# Substitutions in a minibinder against a host attachment protein

The binder covers several β-strands and their adjoining loops on the host attachment protein from Gammaproteobacteria, a surface where nonpolar side chains lie among mostly acidic ones. It is a helical minibinder of 93 residues. All structures and binding outcomes described here come from computation, and none has been measured.

Target sequence: MPDWIVVADASKAIVYAQDRPKGELLEVMDLVHPEARVKDSALKTDHPGVPEKGSVRQTEDQRFARDIMAKVRHALDTNEIGGFYMAAPPHFLGLLRDSMDNHLRKSLHRDLDKNLTGAAQGDVIAAFSYPTIRT

Starting binder sequence: SKELREEFKGIANDAIKMAELIINDPKFKKYKDLFEKILKQIKDLKKGKIKDPKKMFKEAFEKIKKAGLSPETKVLRLLFLILRAVKAAEKLN

Computed backbone of the complex, before any changes:
Amino acid sequence: MPDWIVVADASKAIVYAQDRPKGELLEVMDLVHPEARVKDSALKTDHPGVPEKGSVRQTEDQRFARDIMAKVRHALDTNEIGGFYMAAPPHFLGLLRDSMDNHLRKSLHRDLDKNLTGAAQGDVIAAFSYPTIRT
Amino acid sequence: SKELREEFKGIANDAIKMAELIINDPKFKKYKDLFEKILKQIKDLKKGKIKDPKKMFKEAFEKIKKAGLSPETKVLRLLFLILRAVKAAEKLN
């Protein structure tokens, strides 16, 4: 039964599948955060209407994090993966964690506060070579 | 070795069964020609008729990605079975 490895930042996510420890990765999904909608909002909010720029950005980032976790949830619910790993920079990792229910938390093997979206597959494999957590 | 050859045949048989499940699944009816071609390639791999198993896998994977099917759970299972069969075939070589 394979695991997924989610590598993300606020701009994009790559989901790899791995069928055994230290095994080769298959890229399952390549997701790009839709920054174009934020830019369109900025053109329309030529002010002074809504001083909550931070909350709009956080809402879009939260939505992206929820979309990523919904895909993991689907794979878990169909019993096609055994668990998953994730890596993201600290703020976005927090958003990913906030998007997890208890079922997802029990299935998470390891997370890392590291941006691996630019990493070669060998470096991604190495970062997770020692899954340590049994909960 | 005999153990590796039996493992290869077992993995290839599992890949054949998974491909047949996908071909017969109504969800994938639109993609029947794609998976029938993949099924033929797995059978040829099992018979030792594939000169470059890695290339065969890469081409099948790219076609599946272009169709938007790589996130589908059954398709992902098939892909890993083929990859494992390809790796075993390379070791037998």

In the starting model, binder F57 and F61 of helix 3 join L79, F80 and L83 of helix 4 around target L26. Binder K65 forms a salt bridge with target E27, and binder S70, in the loop between these helices, hydrogen-bonds to the backbone of target V28. Each trial modifies the best design so far and is compared with it.

Trial 1. R77H replaces a helix 4 arginine that has no consistent contact with the target. For predicted binding, the substitution is neutral. The histidine also finds no lasting partner, which suggests that this position lies outside the working interface. The starting design is kept.

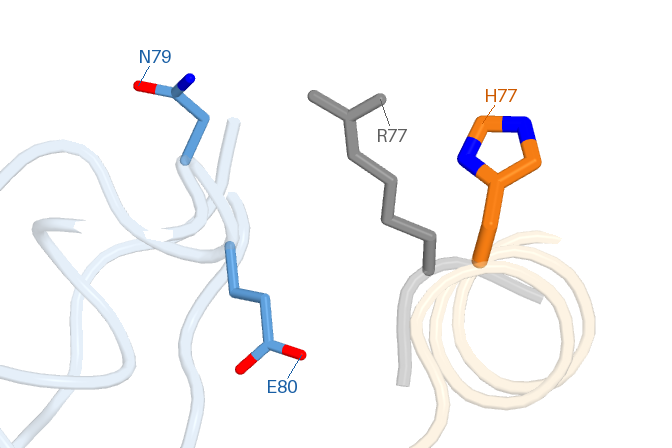
Binder R77H is shown near target N79 and E80, with the old side chain in gray, the new one in orange and target residues in blue. Dashes in these pictures mark polar contacts in a single prediction; the text counts only contacts that most of the models share.

Trial 2. S70D/L76K alters the loop serine bonded to the backbone of target V28 and a helix 4 leucine resting on target A17. Introduced into this binder, the pair is a large setback for predicted binding and is discarded. The variant cannot be placed reliably on the target. Aspartate lacks serine's hydrogen-bond donor and lysine brings charge to a nonpolar contact, so either could be responsible.

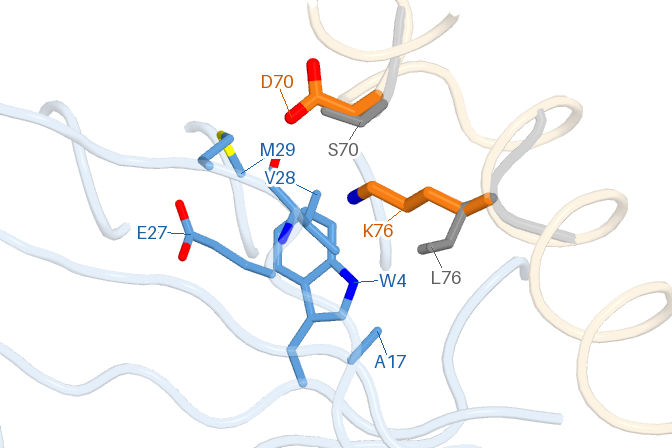
Binder S70D/L76K is overlaid on the earlier design's pose, beside target W4, A17, E27, V28 and M29.

Trial 3. K65E/L83M changes the helix 3 lysine paired with target E27 and a helix 4 leucine lying against target E24 and L26. Together they are predicted to weaken binding, and the variant is dropped. No dependable bound arrangement emerges. Repulsion between the new glutamate and target E27 is a plausible cause, although this trial does not separate the substitutions.

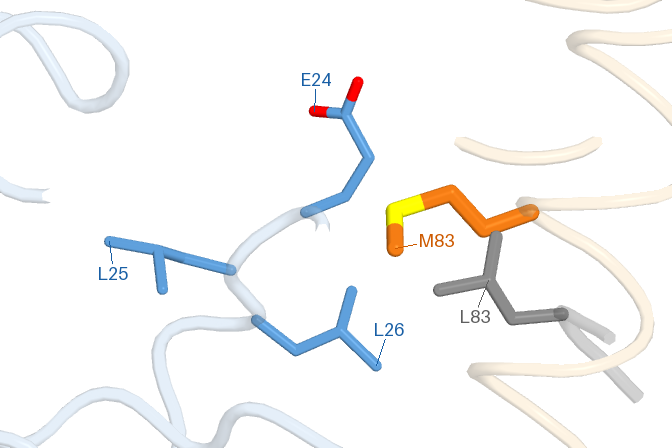
Binder L83M is shown with target E24, L25 and L26.

Trial 4. F61R/F80Y replaces a helix 3 phenylalanine on target L26 and a helix 4 phenylalanine spanning target A17, Q18, D19 and L26. Set against the best design so far, the variant has inferior computed binding and is not kept. Its position on the target is uncertain. Both substitutions add polar groups near target L26, and these may be costly to bury.

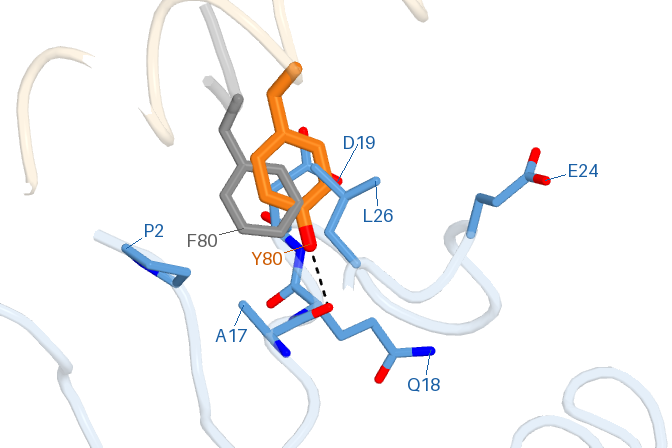
Binder F80Y is shown among target P2, A17, Q18, D19, E24 and L26.

Trial 5. The binder is altered by T73N/R77Y in helix 4, where the threonine grazes target E80 and the arginine has no regular partner. Its modelled grip stays about as it was, so the starting design stands. Binder N73 hydrogen-bonds to the backbone of target N79 and lies against target E80, while the tyrosine remains unengaged. Binder L76 also gains contact with target P2 and L26. The new hydrogen bond may only repay the cost of displacing water.

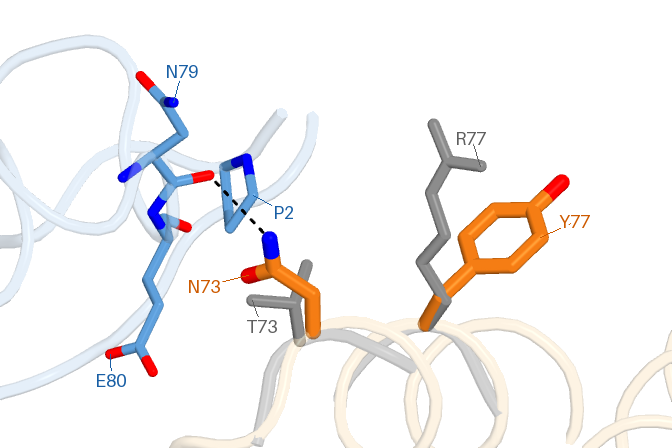
Binder T73N/R77Y is shown near target P2, N79 and E80, with the old binder overlaid on the new pose.

Trial 6. E72F/L83M replaces a loop glutamate without a stable target contact and the leucine on target E24 and L26. The predicted interaction benefits, and this variant becomes the best design so far. Binder F72 only brushes target E80, binder M83 keeps target E24 but loses L26, and binder P71 now meets target V28. These contacts explain little, though removing a negative charge near an acidic surface may help. Neither substitution can be credited alone, but the result points to K65E as the likelier problem in trial 3.

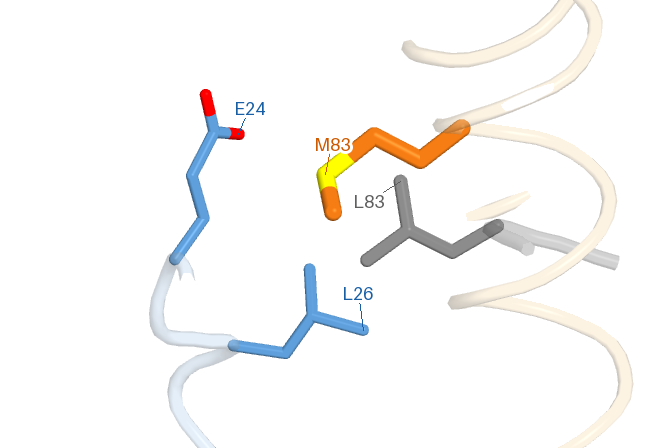
Binder L83M is shown beside target E24 and L26.

Trial 7. L76M/F80L changes the helix 4 leucine now touching target A17 and V28, and the phenylalanine covering target A17, Q18, D19 and L26. For predicted binding, the pair is strongly detrimental and is rejected. The model yields no trustworthy complex. Both replacements are hydrophobic, so this patch probably depends on side-chain shape as well, perhaps on the broad face of the ring.

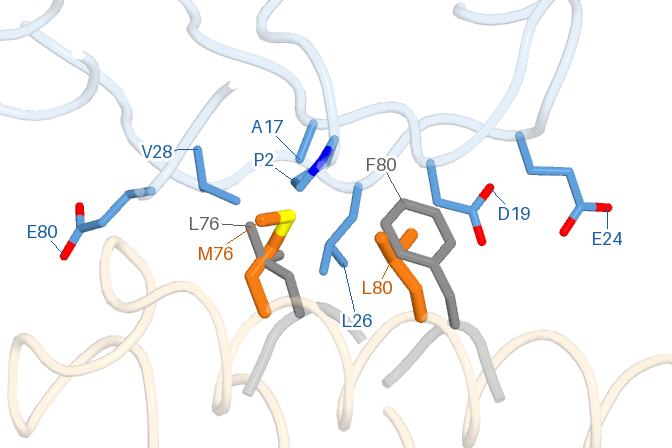
Binder L76M/F80L is shown with target P2, A17, D19, E24, L26, V28 and E80.

Trial 8. F57V/K65R alters two helix 3 residues, the phenylalanine against target L26 and the lysine bridging to target E27. In this binder, the combination is a major setback for modelled binding and is not retained. The new contacts cannot be assigned with confidence. Valine may be too short to reach target L26, or arginine may fit the salt bridge poorly despite keeping the charge.

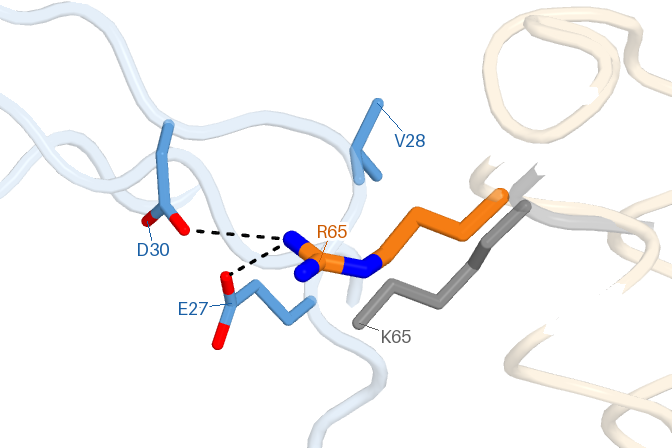
Binder K65R is shown near target E27, V28 and D30.

Trial 9. F61H/E90V replaces the other helix 3 phenylalanine on target L26 and a helix 4 glutamate with no persistent contact. The pair greatly strengthens predicted binding and is carried forward with E72F/L83M. Binder H61 lies against target L26 and E27 and hydrogen-bonds to the E27 backbone. Binder P71 gains target W4, and binder M83 regains target L26 as binder L79 loses it. Histidine plausibly helps by keeping a flat ring while bonding to the strand, although removal of the glutamate's charge may also contribute.

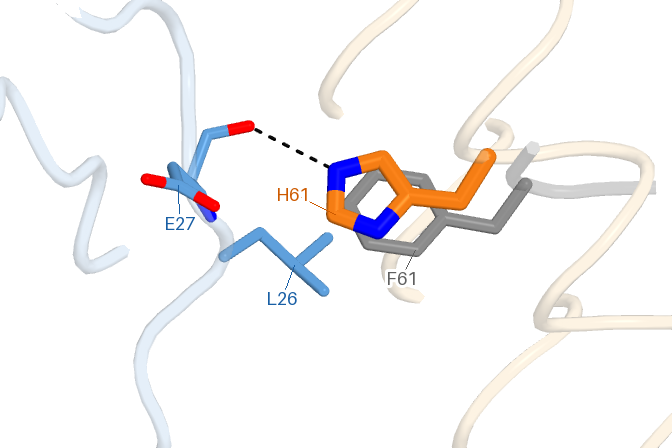
Binder F61H is shown against target L26 and E27.

Trial 10. H61F/M83Q reverts the histidine bonded to the backbone of target E27 and replaces the methionine on target E24 and L26. Compared with the best design so far, the variant has far inferior predicted binding and is set aside. It adopts no well-defined binding mode. Phenylalanine cannot make the histidine's hydrogen bond, and glutamine puts a polar amide beside target L26, so both may carry a cost.

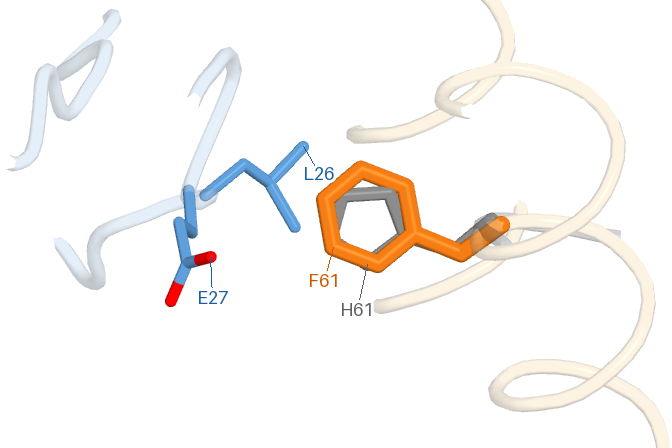
Binder H61F is shown against target L26 and E27.

Trial 11. Helix 4 is altered by R77M/K87R, at an arginine that now skims target M1 and a lysine that rests on target E24 and forms a salt bridge with it. The binder's computed grip is essentially unchanged, and the pair is not adopted. The methionine makes no regular contact, while binder R87 reproduces the lysine's interactions. Either positive side chain appears to suit target E24.

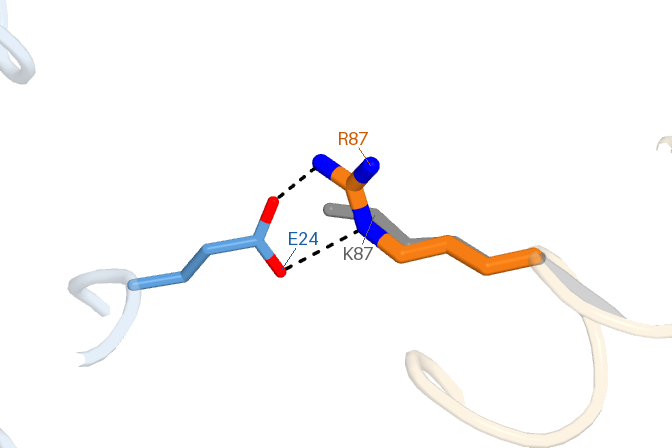
Binder K87R is shown with target E24.

Trial 12. S70P replaces the loop serine that touches target V28 and hydrogen-bonds to its backbone. The predicted interaction suffers severely, so serine stays. The proline has no sustained contact with the target, and packing is also lost between binder K65 and target E27 and between binder L76 and target V28. Proline lacks a hydrogen-bond donor and restricts the backbone, which probably unseats the loop and its neighbours.

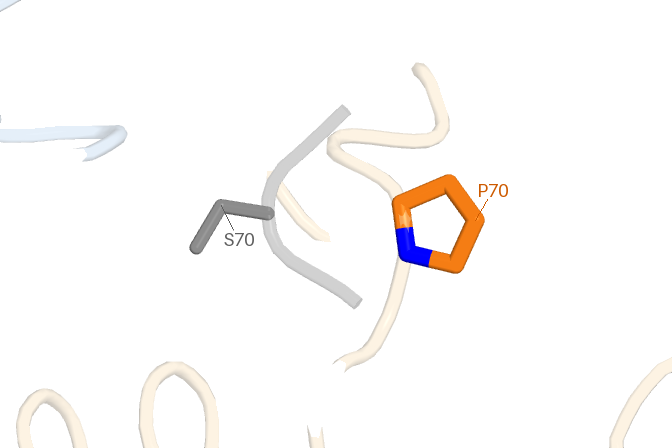
Binder S70P is shown with the old binder overlaid on the new pose and no target residue near enough to draw.

Trial 13. F72Y adds a hydroxyl to the loop phenylalanine that lightly touches target E80. For modelled binding, the substitution is neutral, and phenylalanine is kept. Tyrosine makes the same marginal contact, so its hydroxyl probably remains in solvent.

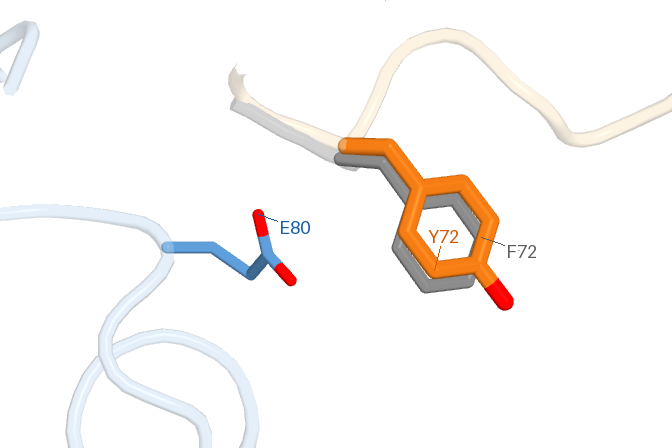
Binder F72Y is shown beside target E80.

Trial 14. R77K exchanges the helix 4 arginine that grazes target M1 for another basic residue. Introduced into this binder, it is a neutral change for predicted binding and is not taken up. The lysine has no steady partner. Histidine, tyrosine and methionine behave similarly here, as expected of a peripheral position.

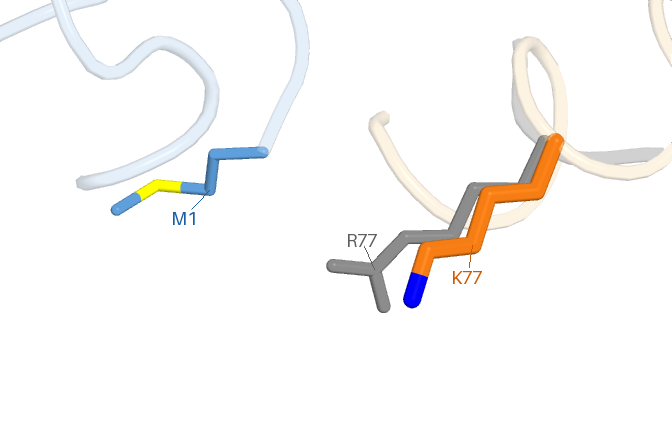
Binder R77K is shown near target M1.

Trial 15. T73A shortens the threonine near the start of helix 4, which now hydrogen-bonds to target E80 through both its side chain and its backbone. The substitution strengthens predicted binding and joins the best design so far. Binder A73 keeps the backbone hydrogen bond and sits against target E80. The hydroxyl's bonds may have been worth little relative to water, and a smaller side chain may let the helix end settle more easily.

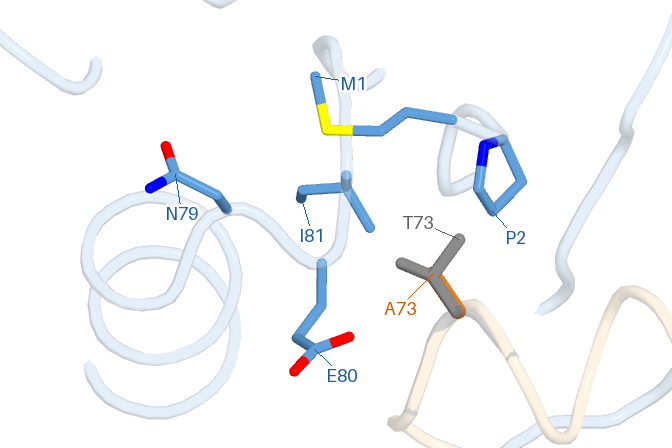
Binder T73A is shown among target M1, P2, N79, E80 and I81.

Trial 16. F80Y/K87R changes the phenylalanine over target A17, Q18, D19 and L26 and the lysine paired with target E24. Set against the best design so far, the variant has inferior predicted binding and is discarded. Binder Y80 hydrogen-bonds to the backbones of target A17, D19 and E24, but its packing shifts from target A17 and Q18 toward E24. Binder R87 keeps the salt bridge, and binder R84 no longer rests on target R20. Because K87R is tolerated in trial 11, tyrosine is the likelier cause, perhaps because its bonds do not repay burying the hydroxyl and shifting the ring.

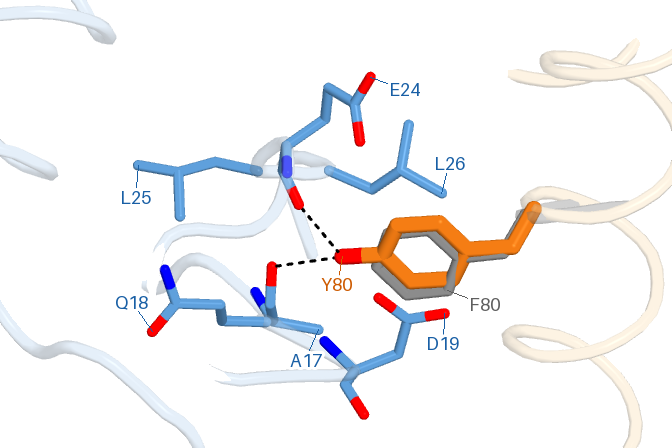
Binder F80Y is shown with target A17, Q18, D19, E24, L25 and L26.

Trial 17. The binder is altered by P71E/R84A. The loop proline touches target W4 and V28, while the helix 4 arginine forms a salt bridge with target D19 and lies against the like-charged target R20. The predicted grip stays about the same, and the pair is not kept. Binder E71 holds only target W4 and the alanine makes no lasting contact, while binder K65 and L79 gain target M29 and L26, respectively. These gains and relief from repulsion may offset the lost salt bridge.

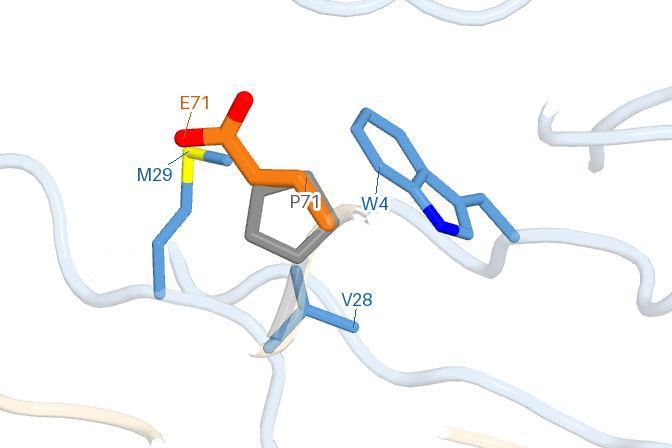
Binder P71E is shown near target W4, V28 and M29.

The best design overall comes from trial 15 and carries F61H/E72F/T73A/L83M/E90V. Its predicted binding is far better than that of the starting design, and its interface is modelled with confidence.

Final binder sequence: SKELREEFKGIANDAIKMAELIINDPKFKKYKDLFEKILKQIKDLKKGKIKDPKKMFKEAHEKIKKAGLSPFAKVLRLLFLIMRAVKAAVKLN

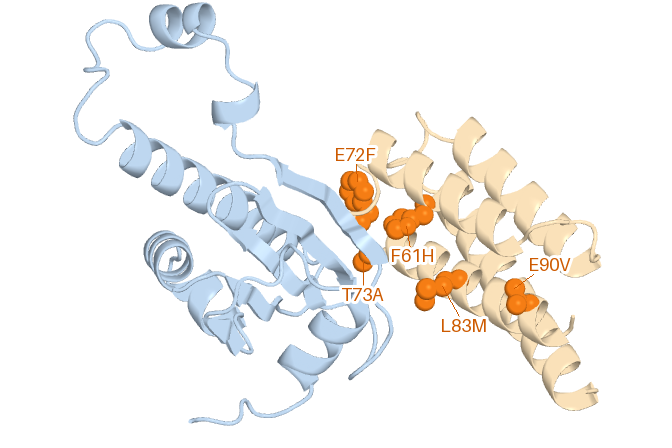
The whole final complex is shown with the target in pale blue, the binder in pale orange and the side chains that differ from the start as orange spheres.

The predictions favor a closely fitted, largely nonpolar cover over target A17, L26 and V28, supplied by binder F57, L76, F80 and M83. Beside it, they favor residues able to hydrogen-bond to the target's strand backbone, namely histidine at binder position 61 and serine at 70. A small alanine suits position 73, next to target E80. Positive side chains match the acidic rim, with lysine at 65 facing target E27 and D30, and lysine or arginine at 87 facing target E24. Replacing the binder's glutamates at 72 and 90 accompanies predicted gains, though neither change is isolated. Position 77 accepts varied side chains, and 71 and 84 tolerate a joint substitution.

In the binder, the predictions argue most directly against proline at 70. On the evidence of paired substitutions, they also disfavor acidic residues at 65 or 70, lysine or methionine at 76, tyrosine or leucine at 80, valine at 57, arginine at 61 or 65, and glutamine at 83.